Engineer: The target is a PaREP1 family protein from Staphylothermus: MPKIIKNIDKIIHHLRLALGKMEVARNAYKKHKQTRGLDMLTIVSALHGIPINHAILAEIYISSSNKEIDKSIKLLSKLEKNLLKNNQALHARYRKDLLELMNLMQLARNTSSIEEKYEIISRTISELSEFRNALEKYNI

The starting nanobody, numbered sequentially along its chain, is: QVQLQESGGGLVQPGGSLRLSCAASGTLDGRLLMGWYRQAPGKERELVASILSERSPKYAESVEGRFTISRDNVKNTLYLQMNSLKPEDTAMYYCRDYVSGSWGQGTQVTVSS

Here is the predicted structure of the unmutated complex.
């Protein structure tokens, strides 16, 4: 498999991890609202001096999702640098697409709404998959 | 800071069409992701459609095939063409700029016989 395609697949992998963590965060937040914080996790944790409830659990998974997005940003930056070094014509052809992908990842990183963050990550995966398909035509 | 102003809402019969507009006080050039949300009485605000740049639209399942989102960076305007309207499309419709975090004040769409 071409090295650039392998790197794109690694970026997609981390974004899918980020997406899954946002799904867990969404579900934890829903449970917190439904029980108004009076669920068994909250009660048992408080009785044992452990400060975790479903709202805190949601924040933990949001933070973990951000770490996966950060990995994706680093990998995309490395991919762009390698492409510029090894194939300037192809870099120039896709410079705008690479910038849009980076801007989407940064937007996802800086978005606090669980639903919007989920949507932006999902769109980034979709756009990155289209970019992957376009690059397969060049057999690089 | 971006100010957003929606227009084009109104009363329409089922099966009718409306075109919503969202005028931005600043340039839309460089505004990566914009969308339309709606909120019916007693319900949470929901995403209807979003568009990446001037391409790559995405739609909620309930409106796919009936609604079309587009934008004009020269006029700094986001559009929502709504066809085959149903009573369940009745809601206040809001424009969203994800980059600035701005919301418009909304425009009412009412679909009733």
């Amino acid at each position: 498999m071409p090295k650039i395609i392998k790197n794109i697949d690694k970026i997609i992998h981390h974004l899918r991890l980020a997406l899954g963590k946002m799904e867990v965060a969404r579900n934890a937040y829903k449970k917190h609202k439904q029980t108004r914080g009076l669920d068994m996790l909250t009660i048992v944790s408080a009785l044992h001096g452990i400060p975790i409830n479903h709202a805190i659990l949601a924040e933990i998974y949001i933070s973990s999702s951000n770490k996966e997005i950060d990995k994706s940003i680093k990998l995309l930056s490395k991919l762009e640098k390698n492409l510029l070094k090894n194939n300037q014509a192809l870099h120039a052809r896709y410079r705008k697409d690479l910038l849009e992908l980076m801007n989407l990842m940064q937007l996802a990183r800086n978005t606090s709404s669980i639903e919007e963050k989920y949507e932006i990550i999902s769109r980034t995966i979709s756009e990155l998959s289209e970019f992957r398909n376009a690059l397969e035509k060049y057999n690089i | 800071q971006v100010q957003l102003q929606e227009s084009g809402g109104g009363l329409v019969q089922p099966g009718g069409s409306l075109r919503l507009s969202c005028a931005a006080s600043g340039t839309l050039d460089g505004r990566l992701l914009m969308g339309w949300y709606r909120q019916a009485p007693g319900k949470e605000r929901e995403l209807v459609a979003s568009i990446l740049s001037e391409r790559s639209p995405k739609y909620a399942e309930s409106v796919e095939g009936r609604f079309t989102i587009s934008r004009d960076n020269v006029k700094n305007t986001l559009y929502l063409q709504m066809n085959s309207l149903k009573p369940e499309d009745t809601a206040m419709y809001y424009c969203r700029d994800y980059v600035s975090g701005s919301w418009g004040q909304g425009t009412q769409v009412t679909v009733s016989s």

Where does it sit?

Analyst: On a helical face mixing acidic E100, E116, E119 and E127 with R123 and hydrophobic L104, L107 and I120. Every structure here is computed, and each effect on binding is a judgment from the predicted interface, not a measurement.

Engineer: What about S to D at position 50, L to M at 52, K to Q at 58 and Y to N at 98?

Analyst: The modelled interaction gets much weaker, with no reliable placement. In the parent, the best design so far, S50 and Y98 hydrogen-bond to target E119, while L52 and K58 rest against target R123. Aspartate beside E119 may be repelled.

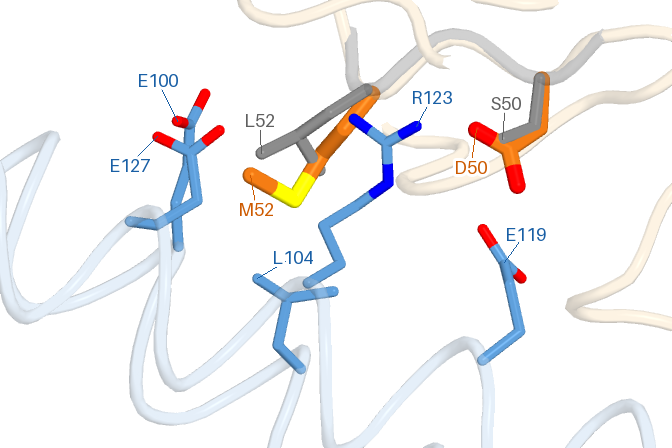
Mutations L to M at 52 and S to D at 50 on the parent's pose near target E119 and R123, with old side chains gray, new ones orange and target residues blue. These views use one predicted model apiece and draw its polar contacts as dashes; a bond that most other predictions lack is treated as absent in the text.

Engineer: L to I at position 28, G to D at 30 and P to E at 57?

Analyst: That is predicted to be very harmful. These positions make little contact before or after, but binder L33 and L52 lose target R123, and framework Y37 loses its bond to target E116. Altered loop shape is a possible cause.

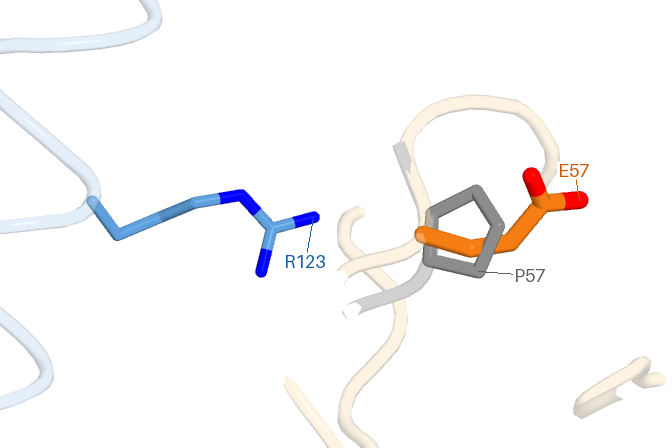
P to E at 57, beside target R123.

Engineer: R to P at position 55, R to T at 96 and Y to R at 98?

Analyst: The modelled interaction weakens sharply, and no trustworthy pose emerges. The parent's R55 forms salt bridges with target E100 and E127, and its R96 with E116. Proline and threonine cannot supply that charge.

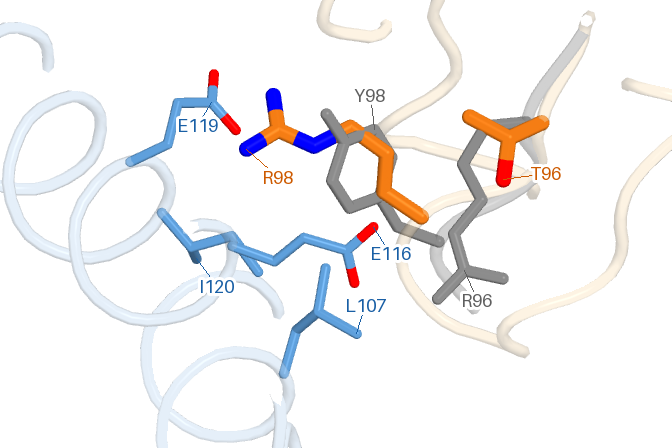
Y to R at 98 and R to T at 96 on the parent's pose, near target E116 and E119.

Engineer: E to S at position 54 and S to R at 56?

Analyst: The modelled interaction gets stronger, and this becomes the parent. In CDR2, E54 has no lasting contact, whereas S54 hydrogen-bonds to target E100. R56 keeps the backbone bond to target R123 and turns a hydrogen bond with E127 into a salt bridge. Both changes plausibly suit this acidic patch.

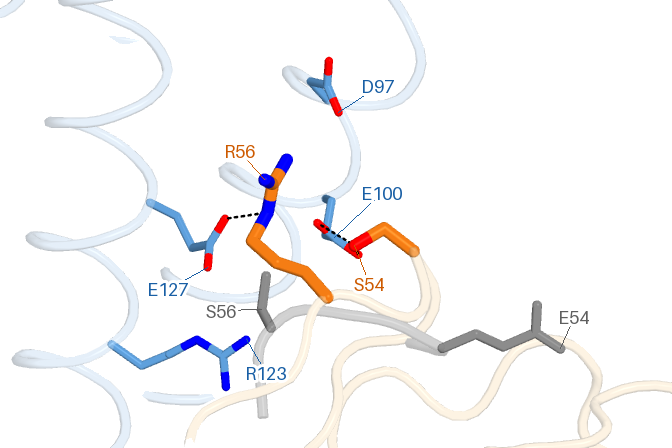
S to R at 56 and E to S at 54, near target E100, R123 and E127.

Engineer: L to N at position 32, L to I at 52, R to S at 56 and R to Y at 96?

Analyst: The prediction is much weaker binding. The nanobody shifts toward target M40, V44 and H48. Its residue 32 leaves target N103, L104 and L107, and both arginines' salt bridges vanish, probably removing too many anchors.

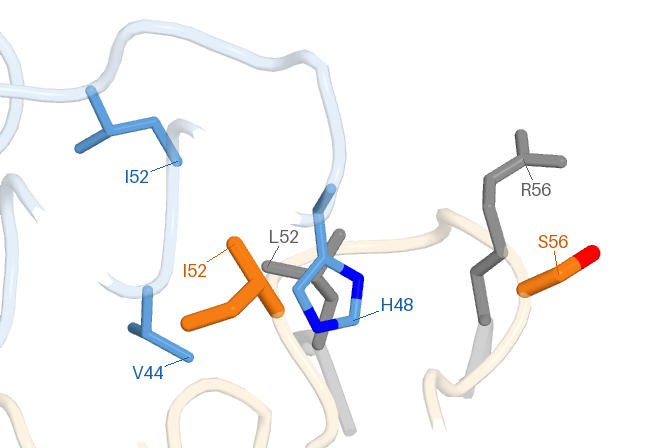
L to I at 52 and R to S at 56, with the old binder laid onto the new pose near target V44 and H48.

Engineer: S to W at position 50 and R to Q at 56?

Analyst: Together they are predicted to be very harmful. W50 lies against target E119 and R123 but loses serine's hydrogen bond to R123. Neutral Q56 trades the salt bridge with target E127 for a hydrogen bond to E130, apparently a poor exchange.

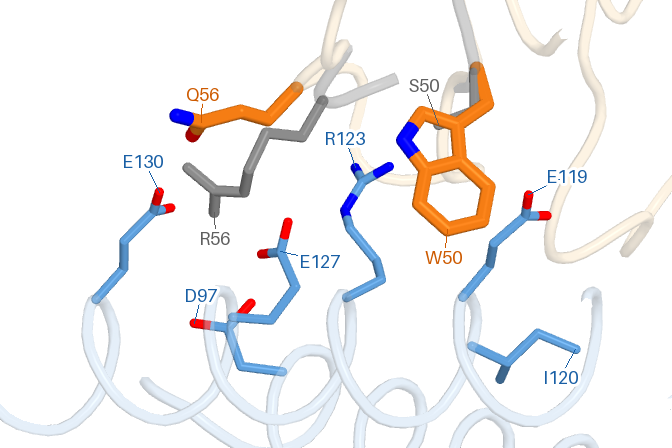
R to Q at 56 and S to W at 50, near target E119, R123, E127 and E130.

Engineer: L to M at position 33, Y to F at 98 and G to K at 101?

Analyst: These are predicted to be helpful, and all carry forward. In CDR1, flexible M33 settles against target R123, which leucine only grazes. In CDR3, F98 keeps tyrosine's contacts with target E116 and I120, so the hydroxyl seems dispensable. K101 adds a hydrogen bond to target T111. The credit cannot be divided.

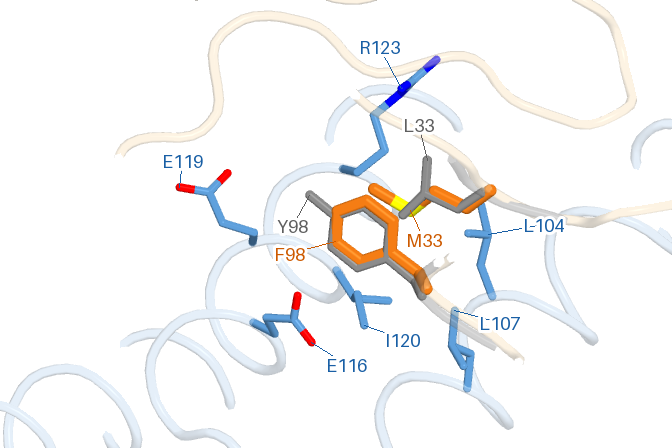
Y to F at 98 and L to M at 33, near target E116, I120 and R123.

Engineer: M to L at position 33, R to G at 55 and F to R at 98?

Analyst: The modelled interaction gets weaker. L33 loosens against target R123, and position 55 has no stable contact either way. R98 gains a salt bridge to target E119 and still touches I120, but that evidently does not offset the set's costs.

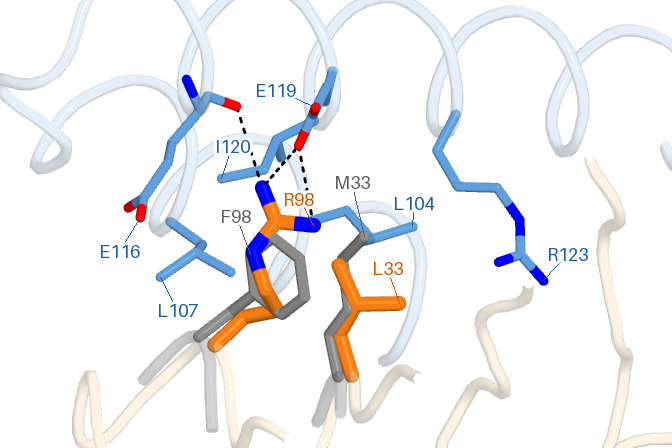
F to R at 98 and M to L at 33, near target E119, I120 and R123.

Engineer: L to Y at position 52, S to R at 53, R to E at 56 and F to N at 98?

Analyst: Predicted binding falls steeply, leaving the placement uncertain. The parent's R56 now pairs with target D97, E100 and E127, which would likely repel glutamate. Its S53 bonds to E100, where a long arginine may not fit.

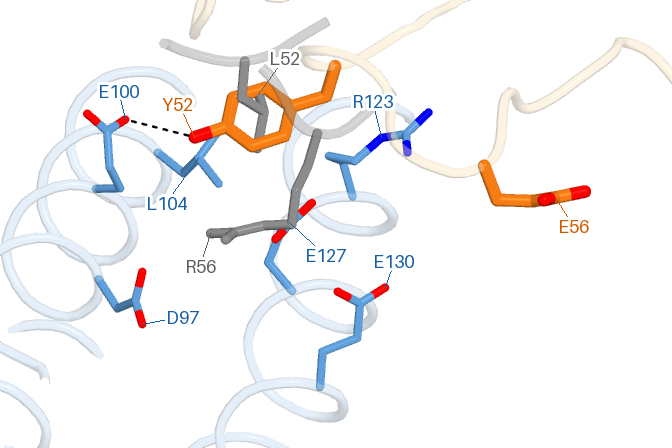
L to Y at 52 and R to E at 56, near target D97, E100, L104 and E127.

Engineer: M to L at position 33 and R to S at 56?

Analyst: Reverting these is predicted to be harmful. S56 keeps the backbone bond to target R123 but loses the salt bridges, and L33 only brushes R123. The backbone bond alone seems a poor substitute.

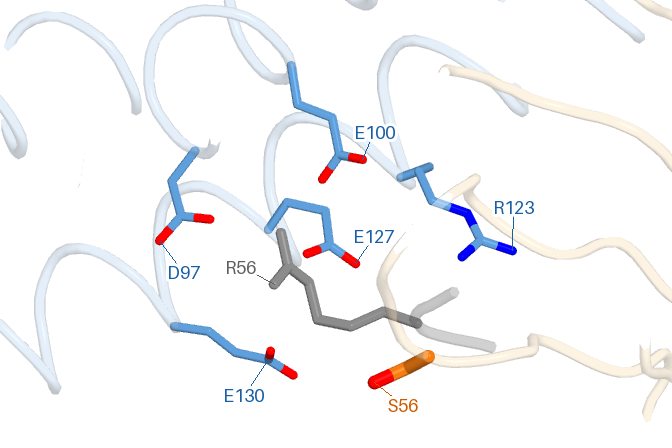
R to S at 56, near target D97, E100, R123 and E127.

Engineer: S to L at both positions 50 and 54?

Analyst: The modelled interaction gets far weaker, without a dependable pose. These serines hydrogen-bond to target R123 and E100 respectively. Leucine has no hydroxyl and may crowd those charged partners.

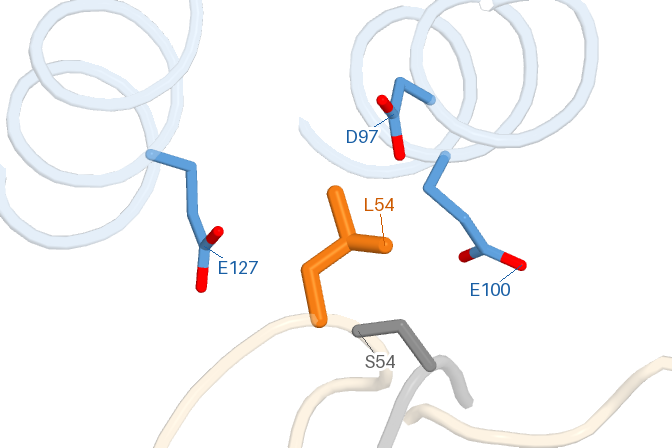
S to L at 54, near target D97, E100 and E127.

Engineer: S to T at position 53, S to V at 54, R to S at 56 and P to E at 57?

Analyst: The predicted harm is large. T53 and V54 lose their hydrogen bonds to target E100, and S56 loses the salt bridges. E57, like proline, only skims target R123. Threonine retains a hydroxyl, so branching may disturb the loop's fit.

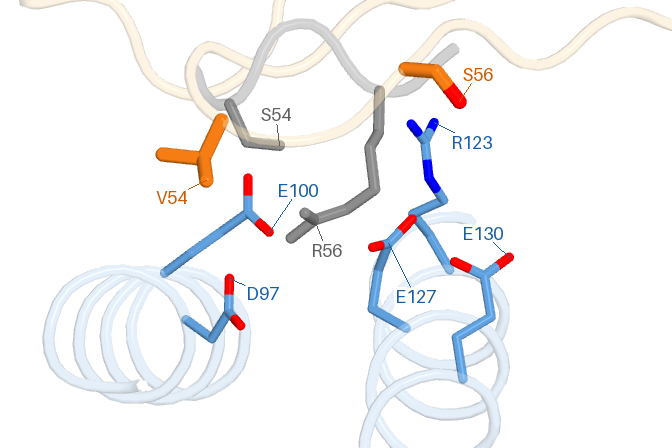
R to S at 56 and S to V at 54, near target D97, E100 and E127.

Engineer: L to F at position 52 and F to M at 98?

Analyst: The modelled interaction is much weaker. F52 loses contact with target E127, and M98 loses target I120. Binder S54 releases target E100, although binder R55 gains salt bridges. The ring at 52 may displace CDR2.

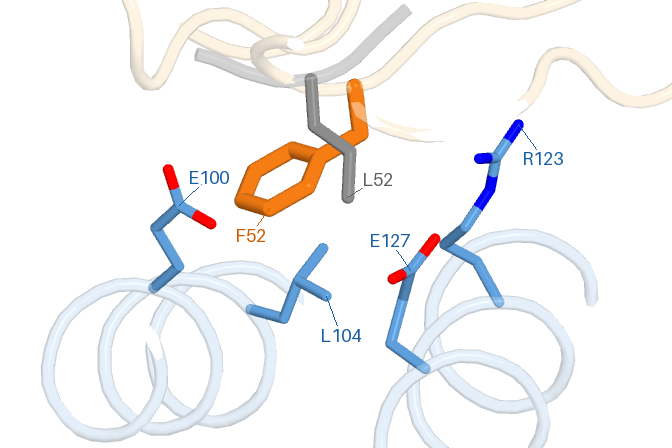
L to F at 52, near target E100, L104, R123 and E127.

Engineer: D to E at position 29, G to N at 30, P to T at 57 and R to K at 96?

Analyst: The modelled interaction strengthens, giving a new parent. K96 keeps the salt bridge to target E116 and also nestles against it, while binder Y37 loses its bond there. The other mutated positions make little or no contact, so contacts explain the gain only partly.

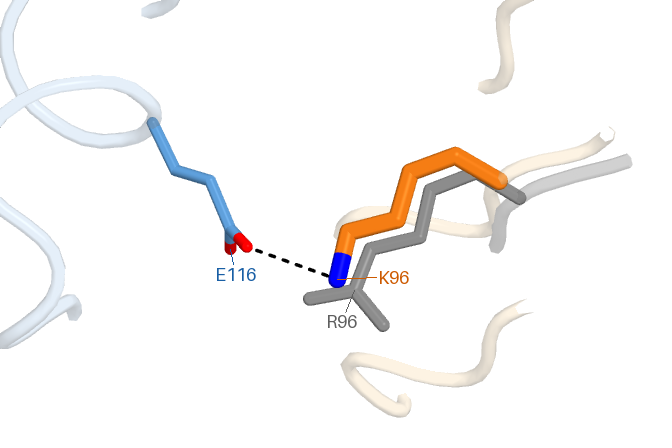
R to K at 96, beside target E116.

Engineer: L to K at position 52, S to H at 53, R to E at 56 and K to D at 58?

Analyst: This is predicted to be severely harmful, and the pose is unresolved. E56 would face the target acids that arginine pairs with, and K52 would put charge against target L104. Short D58 may miss lysine's contacts with target R123 and S126.

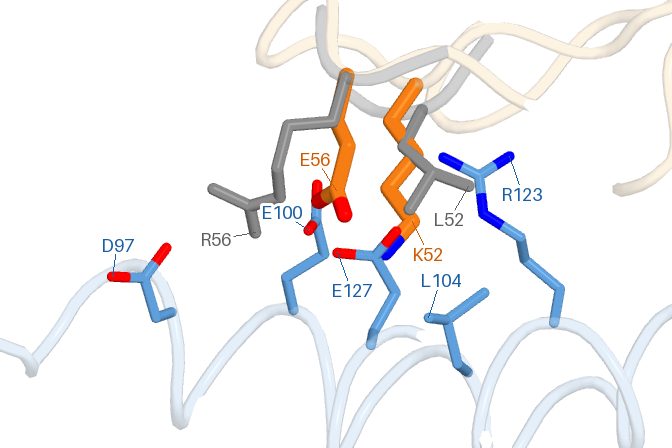
L to K at 52 and R to E at 56 on the parent's pose, near target D97, E100, L104 and E127.

Engineer: L to V at positions 32 and 52, R to Q at 56 and K to N at 58?

Analyst: Expected binding drops greatly. The shorter valines seem to underfill the interface: V32 loses target L107, and V52 only grazes leucine's partners. Q56 and N58 gain hydrogen bonds, but the salt bridges at 56 disappear.

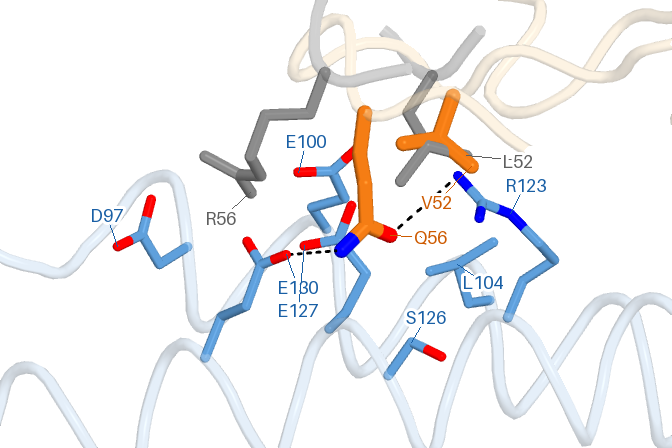
R to Q at 56 and L to V at 52, near target E100, L104, R123 and E127.

Engineer: Which design is best overall?

Analyst: The one from the step that introduces K96. It has a confidently modelled interface and is predicted to bind far better than the start: QVQLQESGGGLVQPGGSLRLSCAASGTLENRLMMGWYRQAPGKERELVASILSSRRTKYAESVEGRFTISRDNVKNTLYLQMNSLKPEDTAMYYCKDFVSKSWGQGTQVTVSS

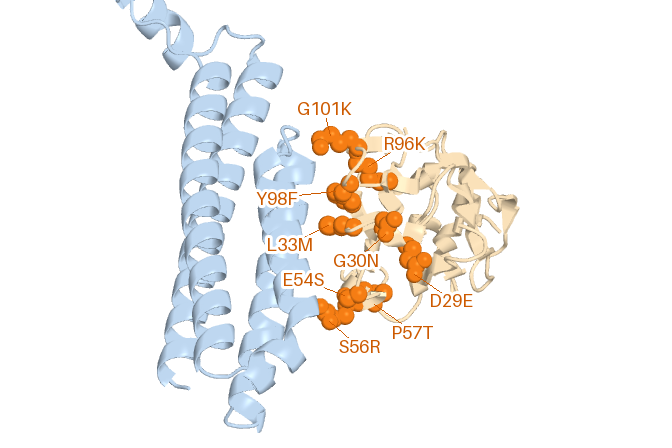
The final complex, with the target pale blue, the binder pale orange and side chains that differ from the start as orange spheres.

Engineer: What does this target want from a binder?

Analyst: The mutations come in groups, so individual preferences are inferences. The predictions favor positive charge facing the target's acids: arginine at binder position 56 for D97, E100 and E127, and lysine at 96 for E116. They favor small serines at 50, 53 and 54, bonding to target R123 and E100. They also favor fitted hydrophobic side chains: leucines at 32 and 52 around target L104, methionine at 33 against R123, and phenylalanine at 98 against I120. They disfavor neutral or acidic residues at 56, bulk in place of those serines, and reshaping L52.